The target is a bacterial uracil-DNA glycosylase-like domain-containing protein.

Target sequence: MQIRGFPPIAAPDAEILILGSMPGIASLEAGQYYAHPRNAFWPIMCALFGACPDLSYPDRVRVLARRKVAVWDVLQLCQREGSLDAAIRGEVPNDFATFFAAHPNIRHIGLNGGKAAASFRKHAAQHQPASAEAVVLPSTSPAYASLNLEAKCALWRAALMA

Starting binder sequence: QDLLEKISKYFSPREFIKLIQNVIVALEDQAEKNGNGKPKFSKEMFREVLKESGFDFSDDKLKKIYKIIKKFLKKFGFNFSDEFSDDEDQ

Computed backbone of the complex, before any changes:
């Protein structure tokens, strides 16, 4: 099955870029970033930036833009036939050279989990500006329960808002 | 506190933040491969994370740093198993 990622949430003056690898099933069905109800992303965005779950999705997006936070994924297209690396075909990364040129104020790149970090290293790191620092972050996926939400918020804040 | 002072001997605050993120994500990846079971934080796993993170410490420093990071993760509330007791070095 071919999967297409979303356009970025990004105002021209963004300073923070948060990247996943590709949208999950719940997000694709909703047409919204991190739509799974147990995903920690939006609770973390609430704690850090005020983009809280009691706001509509469009209002949360506006809050992130006002706080100079961009959200995207590494891959524009891929085929997903399973969870195995060998089953991933037709990977088309997003155009990071053009994106970084259009968003020159990015200083922090948060990589949401190990899969996003590996994807970024493979497809996008060659375009990373020297002025920006990339840091891998504990995954917001509900599958990773070794840290509670308060701990994830503390780690995300330390990486992104230093 | 005493733990943060010990950390500062080896890492700037920014270096430590990045290292601890790398350790936690590596533990998450290990847990996923084990069917979301409890990850193991071993000295060997930590050595691999340090190399991937660009740190090249002697074996003596690695042992000291591993103990510091292990204590930090426990105080931070990270749920992992440990193959070695702190008392084995006594």
């Amino acid at each position: 099955m071919q999967i297409r990622g979303f356009p970025p949430i990004a105002a021209p003056d963004a300073e923070i870029l948060i990247l996943g690898s590709m949208p999950g099933i719940a997000s694709l069905e909703a047409g919204q970033y991190y739509a799974h109800p147990r995903n920690a992303f939006w609770p973390i965005m609430c704690a850090l930036f005020g983009a809280c779950p009691d706001l509509s999705y469009p209002d949360r997006v506006r809050v992130l833009a006002r706080r100079k936070v961009a959200v995207w994924d590494v891959l524009q297209l891929c085929q997903r036939e399973g969870s195995l690396d060998a089953a991933i075909r037709g990977e088309v990364p997003n155009d990071f050279a053009t994106f970084f040129a259009a968003h020159p104020n990015i200083r922090h790149i948060g990589l949401n989990g190990g899969k996003a970090a590996a994807s970024f290293r493979k497809h996008a790191a060659q375009h990373q500006p020297a002025s920006a620092e990339a840091v891998v972050l504990p995954s917001t996926s509900p599958a990773y329960a070794s840290l509670n939400l308060e701990a994830k918020c503390a780690l995300w804040r330390a990486a992104l808002m230093a | 506190q005493d733990l943060l002072e010990k950390i500062s001997k080896y890492f700037s605050p920014r270096e430590f933040i990045k290292l601890i993120q790398n350790v936690i994500v590596a533990l998450e990846d290990q847990a996923e491969k084990n069917g979301n079971g409890k990850p193991k934080f071993s000295k060997e796993m930590f050595r691999e994370v340090l190399k991937e993170s660009g740190f090249d410490f002697s074996d003596d420093k690695l042992k000291k740093i591993y103990k510091i990071i292990k204590k930090f993760l426990k105080k931070f509330g990270f749920n992992f198993s440990d193959e070695f007791s702190d008392d084995e070095d006594q």

Every structure and binding outcome here is computed, not measured.

## Round 1: positions 14 and 20

The first mutations are Arg14 to Leu and Ile20 to Leu, both in the binder's second helix. Arg14 forms a salt bridge with target Glu133 and hydrogen-bonds to the backbone of Ala158 and Ala159, while Ile20 grazes target Leu155. When the pair is modeled, the complex is greatly destabilized, and no reliable pose emerges. Leucine can make none of arginine's polar bonds, which may be the cost.

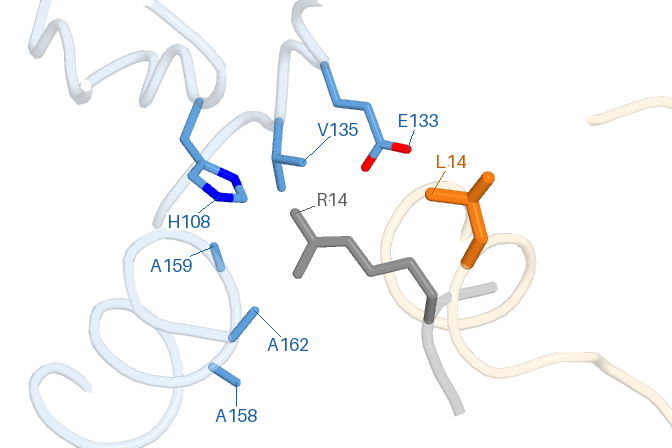
Arg14 to Leu near target Glu133, Ala158 and Ala159, with the old side chain gray, the new one orange and target residues blue. Here and below, any dashes link polar atoms that lie close in one sampled model; the text follows the consensus of the predictions, so the two can differ.

## Round 2: positions 21 and 36

Gln21 goes to Tyr and loop residue Asn36 to Met. Gln21 lies against target Val135, Val136 and Leu155, hydrogen-bonding to the Leu155 backbone, and Asn36 brushes Ala143. This variant is predicted to be a far weaker binder than the running best. It has no convincing placement, perhaps because tyrosine is too bulky at 21.

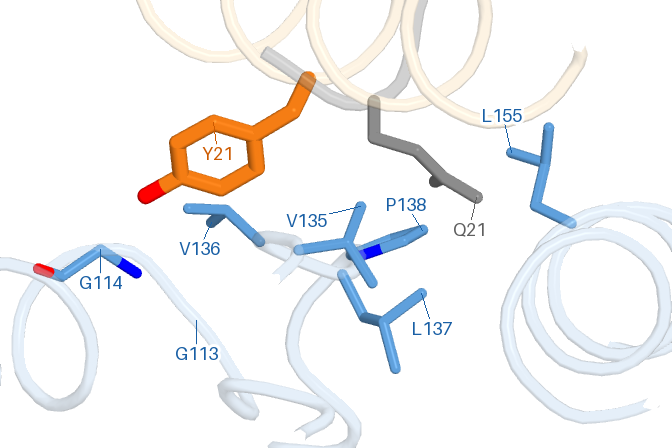
Gln21 to Tyr beside target Val135, Val136 and Leu155.

## Round 3: positions 76 and 77

Next come Phe76 to Tyr and Gly77 to His. Phe76, in the binder's fourth helix, rests on target Leu147, Ala151, Ala154 and Leu155, while Gly77 skims Ser146. The prediction is a regression from the running best. Tyr76 only grazes Leu147 and Ala151, and His77 brushes Ser146 and Asn148. A hydroxyl may suit this nonpolar patch poorly.

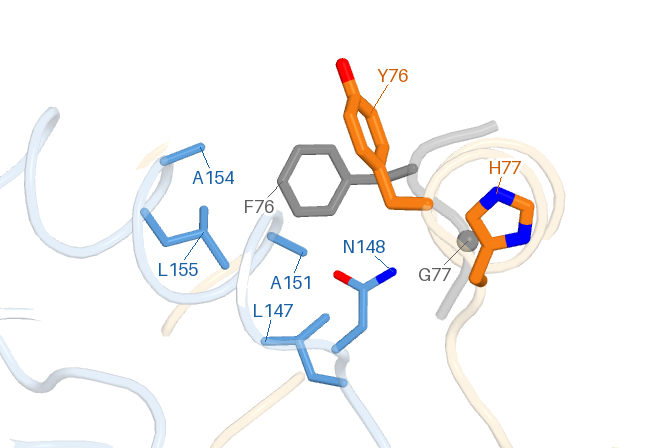
Phe76 to Tyr and Gly77 to His near target Leu147, Asn148 and Ala151.

## Round 4: positions 76 and 77

The same binder residues change again, Phe76 to Met on the nonpolar patch and Gly77 to Tyr beside target Ser146. These mutations sharply weaken predicted binding. Without a trustworthy pose there are no contacts to read, but both variants replacing Gly77 do worse, so the loop may need glycine's flexibility.

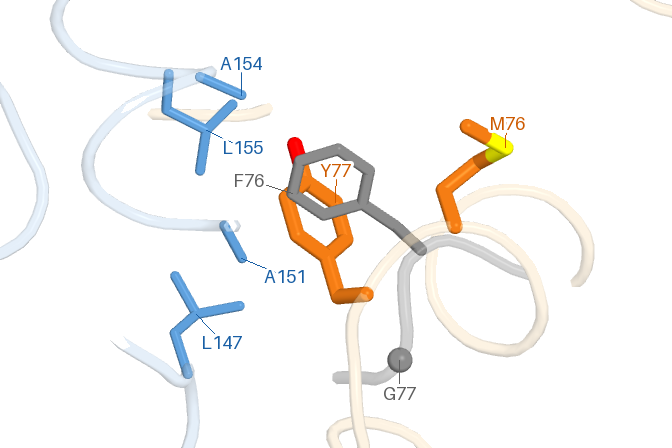
Phe76 to Met and Gly77 to Tyr, laid onto the earlier pose near target Leu147 and Leu155.

## Round 5: positions 17 and 28

Ile17 becomes Val and Glu28 becomes Arg. Ile17 sits on target Ala158, while Glu28 lies against Pro138, Ser139 and Tyr144 and hydrogen-bonds to the Ser139 backbone. The pair is predicted to be detrimental to binding. The binder docks differently, with Val17 on target Val135, Leu137 and Leu155 and Arg28 bonding to Ser146. Arginine cannot accept a backbone hydrogen bond as glutamate can, which may explain the shift.

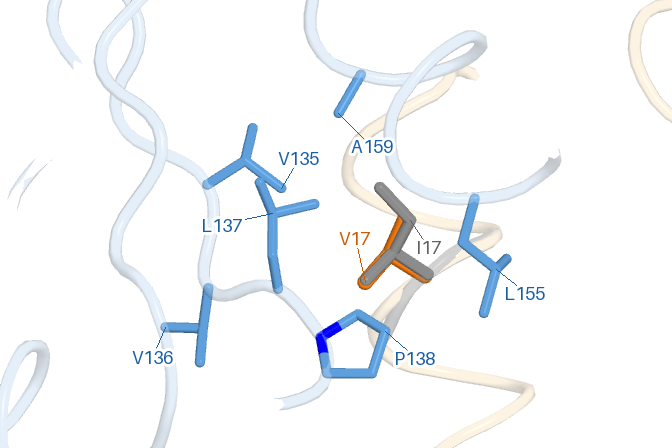
Ile17 to Val near target Val135, Leu137 and Leu155, with the old binder laid onto the new pose.

## Round 6: positions 21 and 36

Now Gln21, on target Val135, Val136 and Leu155, goes to Leu, and Asn36, just reaching Ala143, goes to Gln. With these mutations, predicted engagement with the target is greatly enhanced, and the variant becomes the running best. Leu21 gives up the backbone hydrogen bond and nestles among target Val136, Pro138 and Leu155, while Gln36 settles on Ala143. Leucine plausibly suits those greasy neighbors and glutamine adds reach, but their contributions cannot be separated.

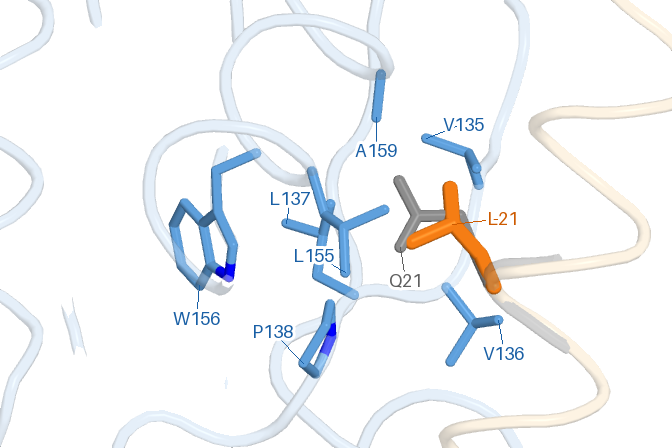
Gln21 to Leu among target Val136, Pro138 and Leu155.

## Round 7: positions 24 and 76

Ile24 and Phe76 both become Trp. Ile24 contacts target Pro138 and Leu147, and Phe76 covers the patch from Leu147 to Leu155. The modeled complex is destabilized. Both tryptophans touch target Ala151 and Leu155, and the Trp76 backbone bonds to Asn148, but binder Glu32 loses its packing on Tyr144 and Phe78 its packing on Ser146. Two large rings may prop the surfaces apart.

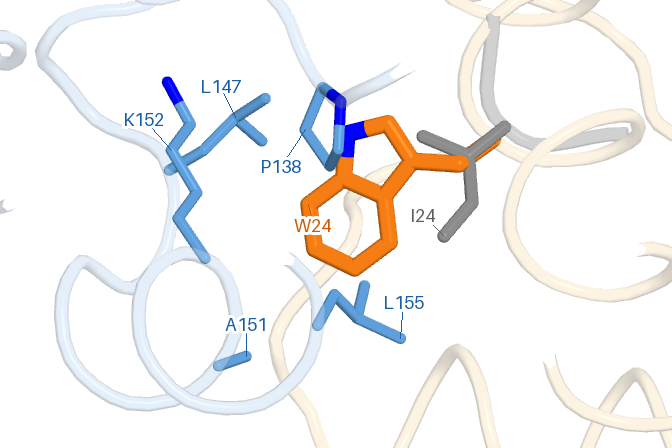
Ile24 to Trp near target Pro138, Leu147, Ala151 and Leu155.

## Round 8: positions 21 and 79

Leu21 goes to Tyr and Asn79 to His. Leu21 sits among target Val136, Pro138 and Leu155, while loop residue Asn79 lies on Ser146 and hydrogen-bonds to it through its backbone. The variant is predicted to bind much more weakly. As with the earlier Tyr21, no dependable pose appears, which again suggests crowding, though His79 could contribute.

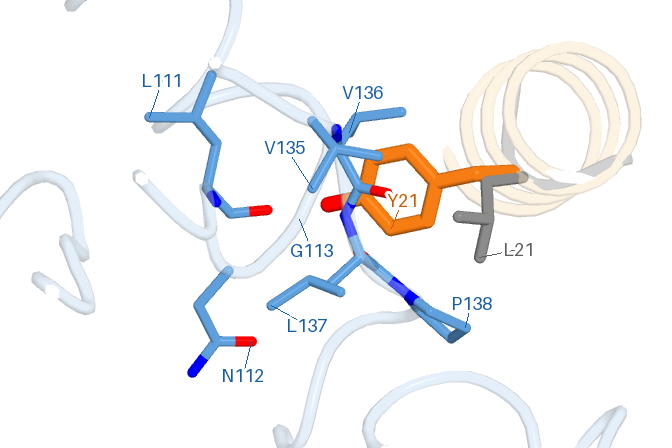
Leu21 to Tyr, laid onto the earlier pose near target Val135, Val136 and Pro138.

## Round 9: positions 21 and 32

Leu21, in its nonpolar site, becomes Lys, and Glu32, which lies against and hydrogen-bonds to target Tyr144, becomes Gln. The computed result is a large step back. The binder finds no credible position, possibly because burying a lysine charge among nonpolar groups is costly.

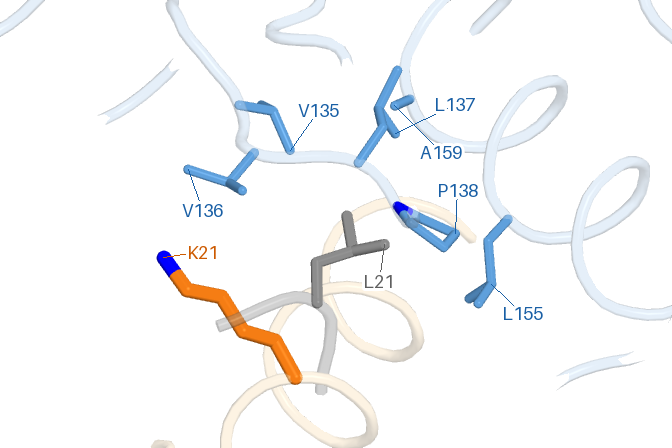
Leu21 to Lys near target Val136, Pro138 and Leu155.

## Round 10: positions 76 and 78

The mutations are Phe76 to Ile and Phe78 to Met. The first ring covers target Leu147, Ala151, Ala154 and Leu155, and the second, in a loop, meets Ser146 and Leu147. Together the changes strengthen predicted binding, and both enter the running best. Ile76 touches only Leu147, Met78 keeps both partners, and binder Gln36 gains target Tyr144. Smaller side chains may let the binder seat better, but the contacts alone do not explain the gain.

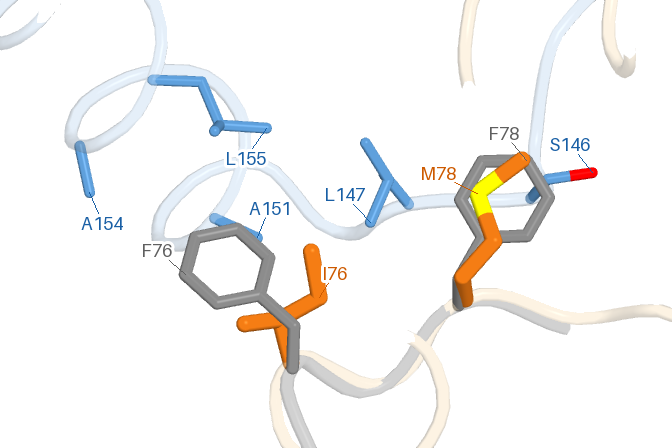
Phe76 to Ile and Phe78 to Met beside target Ser146 and Leu147.

## Round 11: positions 14 and 22

Arg14 goes to Lys and Asn22 to Ser. Arg14 bridges to target Glu133 and bonds to the Ala158 and Ala159 backbone, while Asn22 grazes Val136. The pair is expected to hurt binding. Ser22 still grazes Val136 and Lys14 keeps the salt bridge, but the backbone bonds vanish, as does packing of binder Lys18 on Glu133 and Leu21 on Val136. Charge alone seems insufficient here, since arginine's forked tip can serve several partners at once.

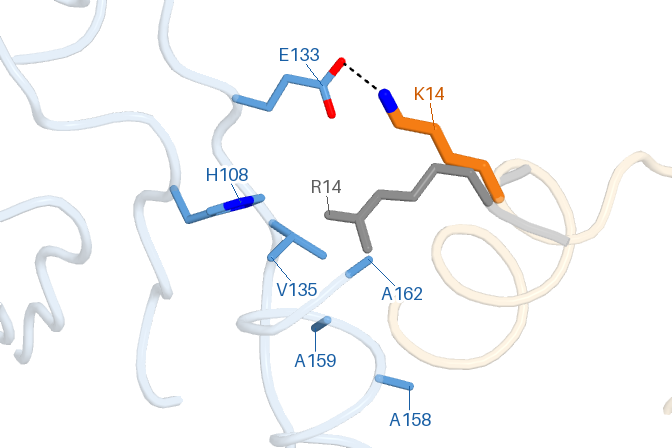
Arg14 to Lys near target Glu133, Ala158 and Ala159.

## Round 12: positions 20 and 36

Ile20, lightly touching target Leu155, becomes Trp, and Gln36, lying on Ala143 and Tyr144, becomes Met. Predicted engagement is severely impaired. Both new residues keep the old contacts, but binder Asn79 loses its packing and backbone-to-backbone bond with target Ser146. The local contacts do not explain so large a drop.

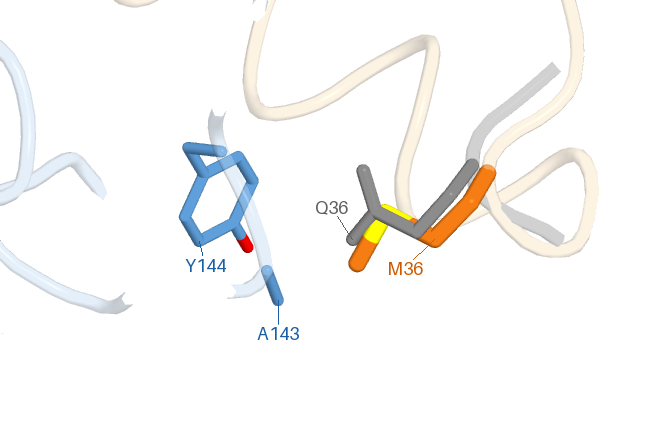
Gln36 to Met beside target Ala143 and Tyr144.

## Round 13: positions 21 and 36

Leu21 goes to Val against target Val136, Pro138 and Leu155, and Gln36 goes to Phe against Ala143 and Tyr144. In the model, the complex is strongly destabilized. Both positions keep their partners and binder Ile17 gains target Ala159, but Arg14 stops packing on Ala159 and Lys18 on Glu133. Valine may underfill its site, or position 36 may prefer a polar group.

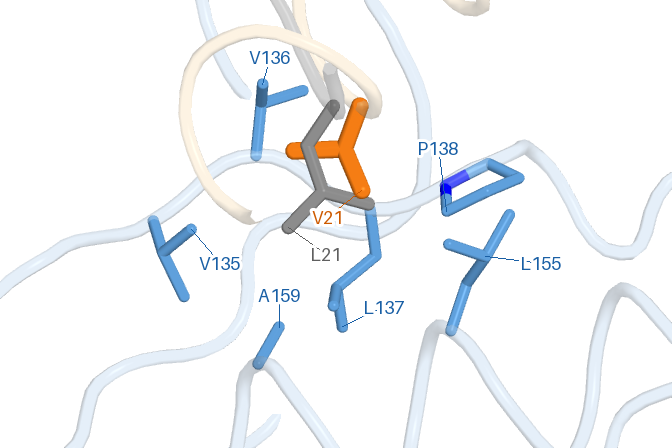
Leu21 to Val among target Val136, Pro138 and Leu155.

## Round 14: positions 18 and 21

Lys18 becomes Glu and Leu21 becomes Arg. Lys18 lies on target Val135 and forms a salt bridge with Glu133, next to Leu21's nonpolar site. This variant is a far weaker predicted binder. Glu18 makes no lasting contact, probably repelled by Glu133. Arg21 stretches along target Val135 to Pro138 and bonds to the Val136 backbone, but binder Arg14 loses its hold on Ala158 and Ala159, and a few new contacts elsewhere do not compensate.

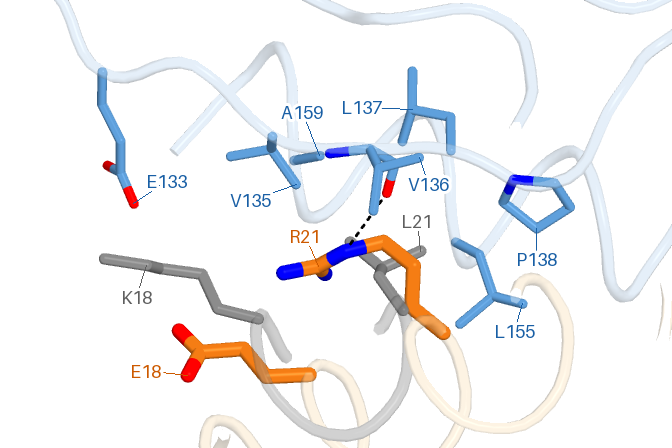
Leu21 to Arg and Lys18 to Glu near target Glu133, Val135, Val136 and Pro138.

## Round 15: positions 28 and 32

Glu28 goes to Tyr and Glu32 to Lys. Glu28 bonds to the target's Ser139 backbone, while Glu32 bonds to Tyr144 and forms a salt bridge with Lys115. The outcome is a predicted setback. Tyr28 lies on target Pro138, Tyr144 and Ser146, and Lys32 only skims Tyr144. All three polar links disappear, as does binder Asn79's backbone bond to Ser146. A positive charge near target Lys115 is probably unwelcome.

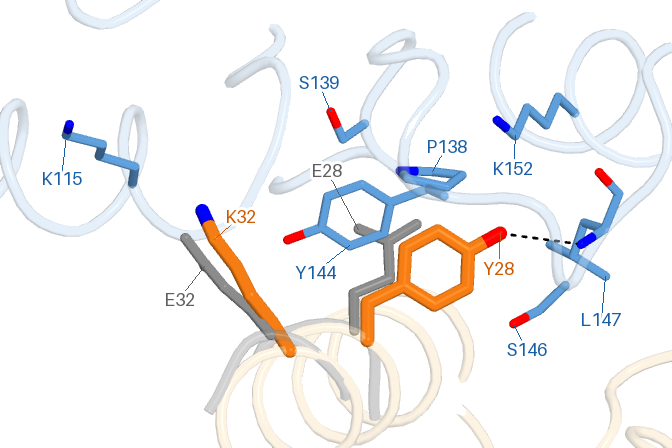
Glu28 to Tyr and Glu32 to Lys near target Lys115, Ser139 and Tyr144.

## Round 16: positions 20 and 78

Ile20, at the edge of target Leu155, becomes Arg, and Met78, on Ser146 and Leu147, returns to Phe. Predicted binding is essentially unchanged, so the running best stays. Arg20 makes no sustained contact, Phe78 keeps the same partners, and binder Asn79 adds a bond to Ser146. This hints that Ile76 mattered more than Met78 in round 10, although Arg20 could mask a difference.

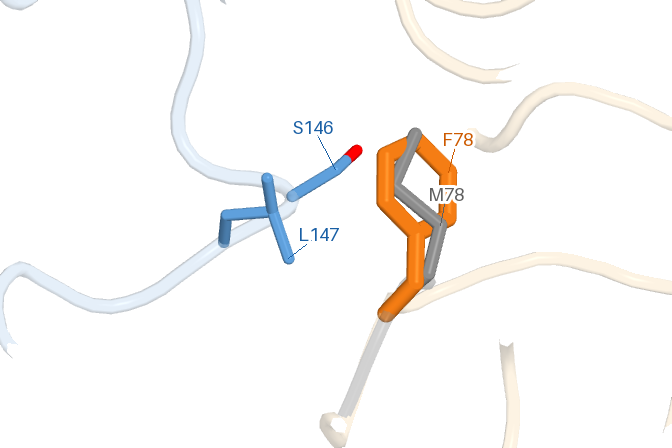
Met78 to Phe beside target Ser146 and Leu147.

## What the target wants

The overall best is the round 10 design, carrying Gln21 to Leu, Asn36 to Gln, Phe76 to Ile and Phe78 to Met. It is predicted to bind far better than the start, with a confidently modeled interface.

Final binder sequence: QDLLEKISKYFSPREFIKLILNVIVALEDQAEKNGQGKPKFSKEMFREVLKESGFDFSDDKLKKIYKIIKKFLKKIGMNFSDEFSDDEDQ

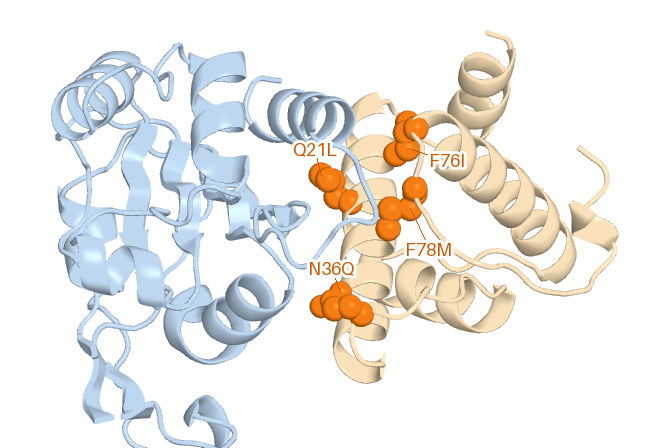
The final complex, with the target pale blue, the binder pale orange and side chains that differ from the start as orange spheres.

Because mutations came in pairs, single-position preferences are inferences. The predictions favor a binder helix with a medium-sized aliphatic center: Leu21 among target Val136, Pro138 and Leu155, supported by Ile17, Ile24 and Val25. At one end, binder Arg14 and Lys18 meet target Glu133, with the arginine also holding the Ala158 and Ala159 backbone. At the other, binder Glu28 and Glu32 engage target Ser139, Tyr144 and Lys115, with Gln36 on Ala143 and Tyr144. Around target Ser146 and Leu147, the binder does best with Ile76, Met or Phe at 78, and a backbone bond from Asn79.

The predictions disfavor aromatic, charged or shorter residues in place of binder Leu21, tryptophans at 24 and 76 together, large residues at 77, and replacing Arg14 or reversing the charges at 18, 28 and 32.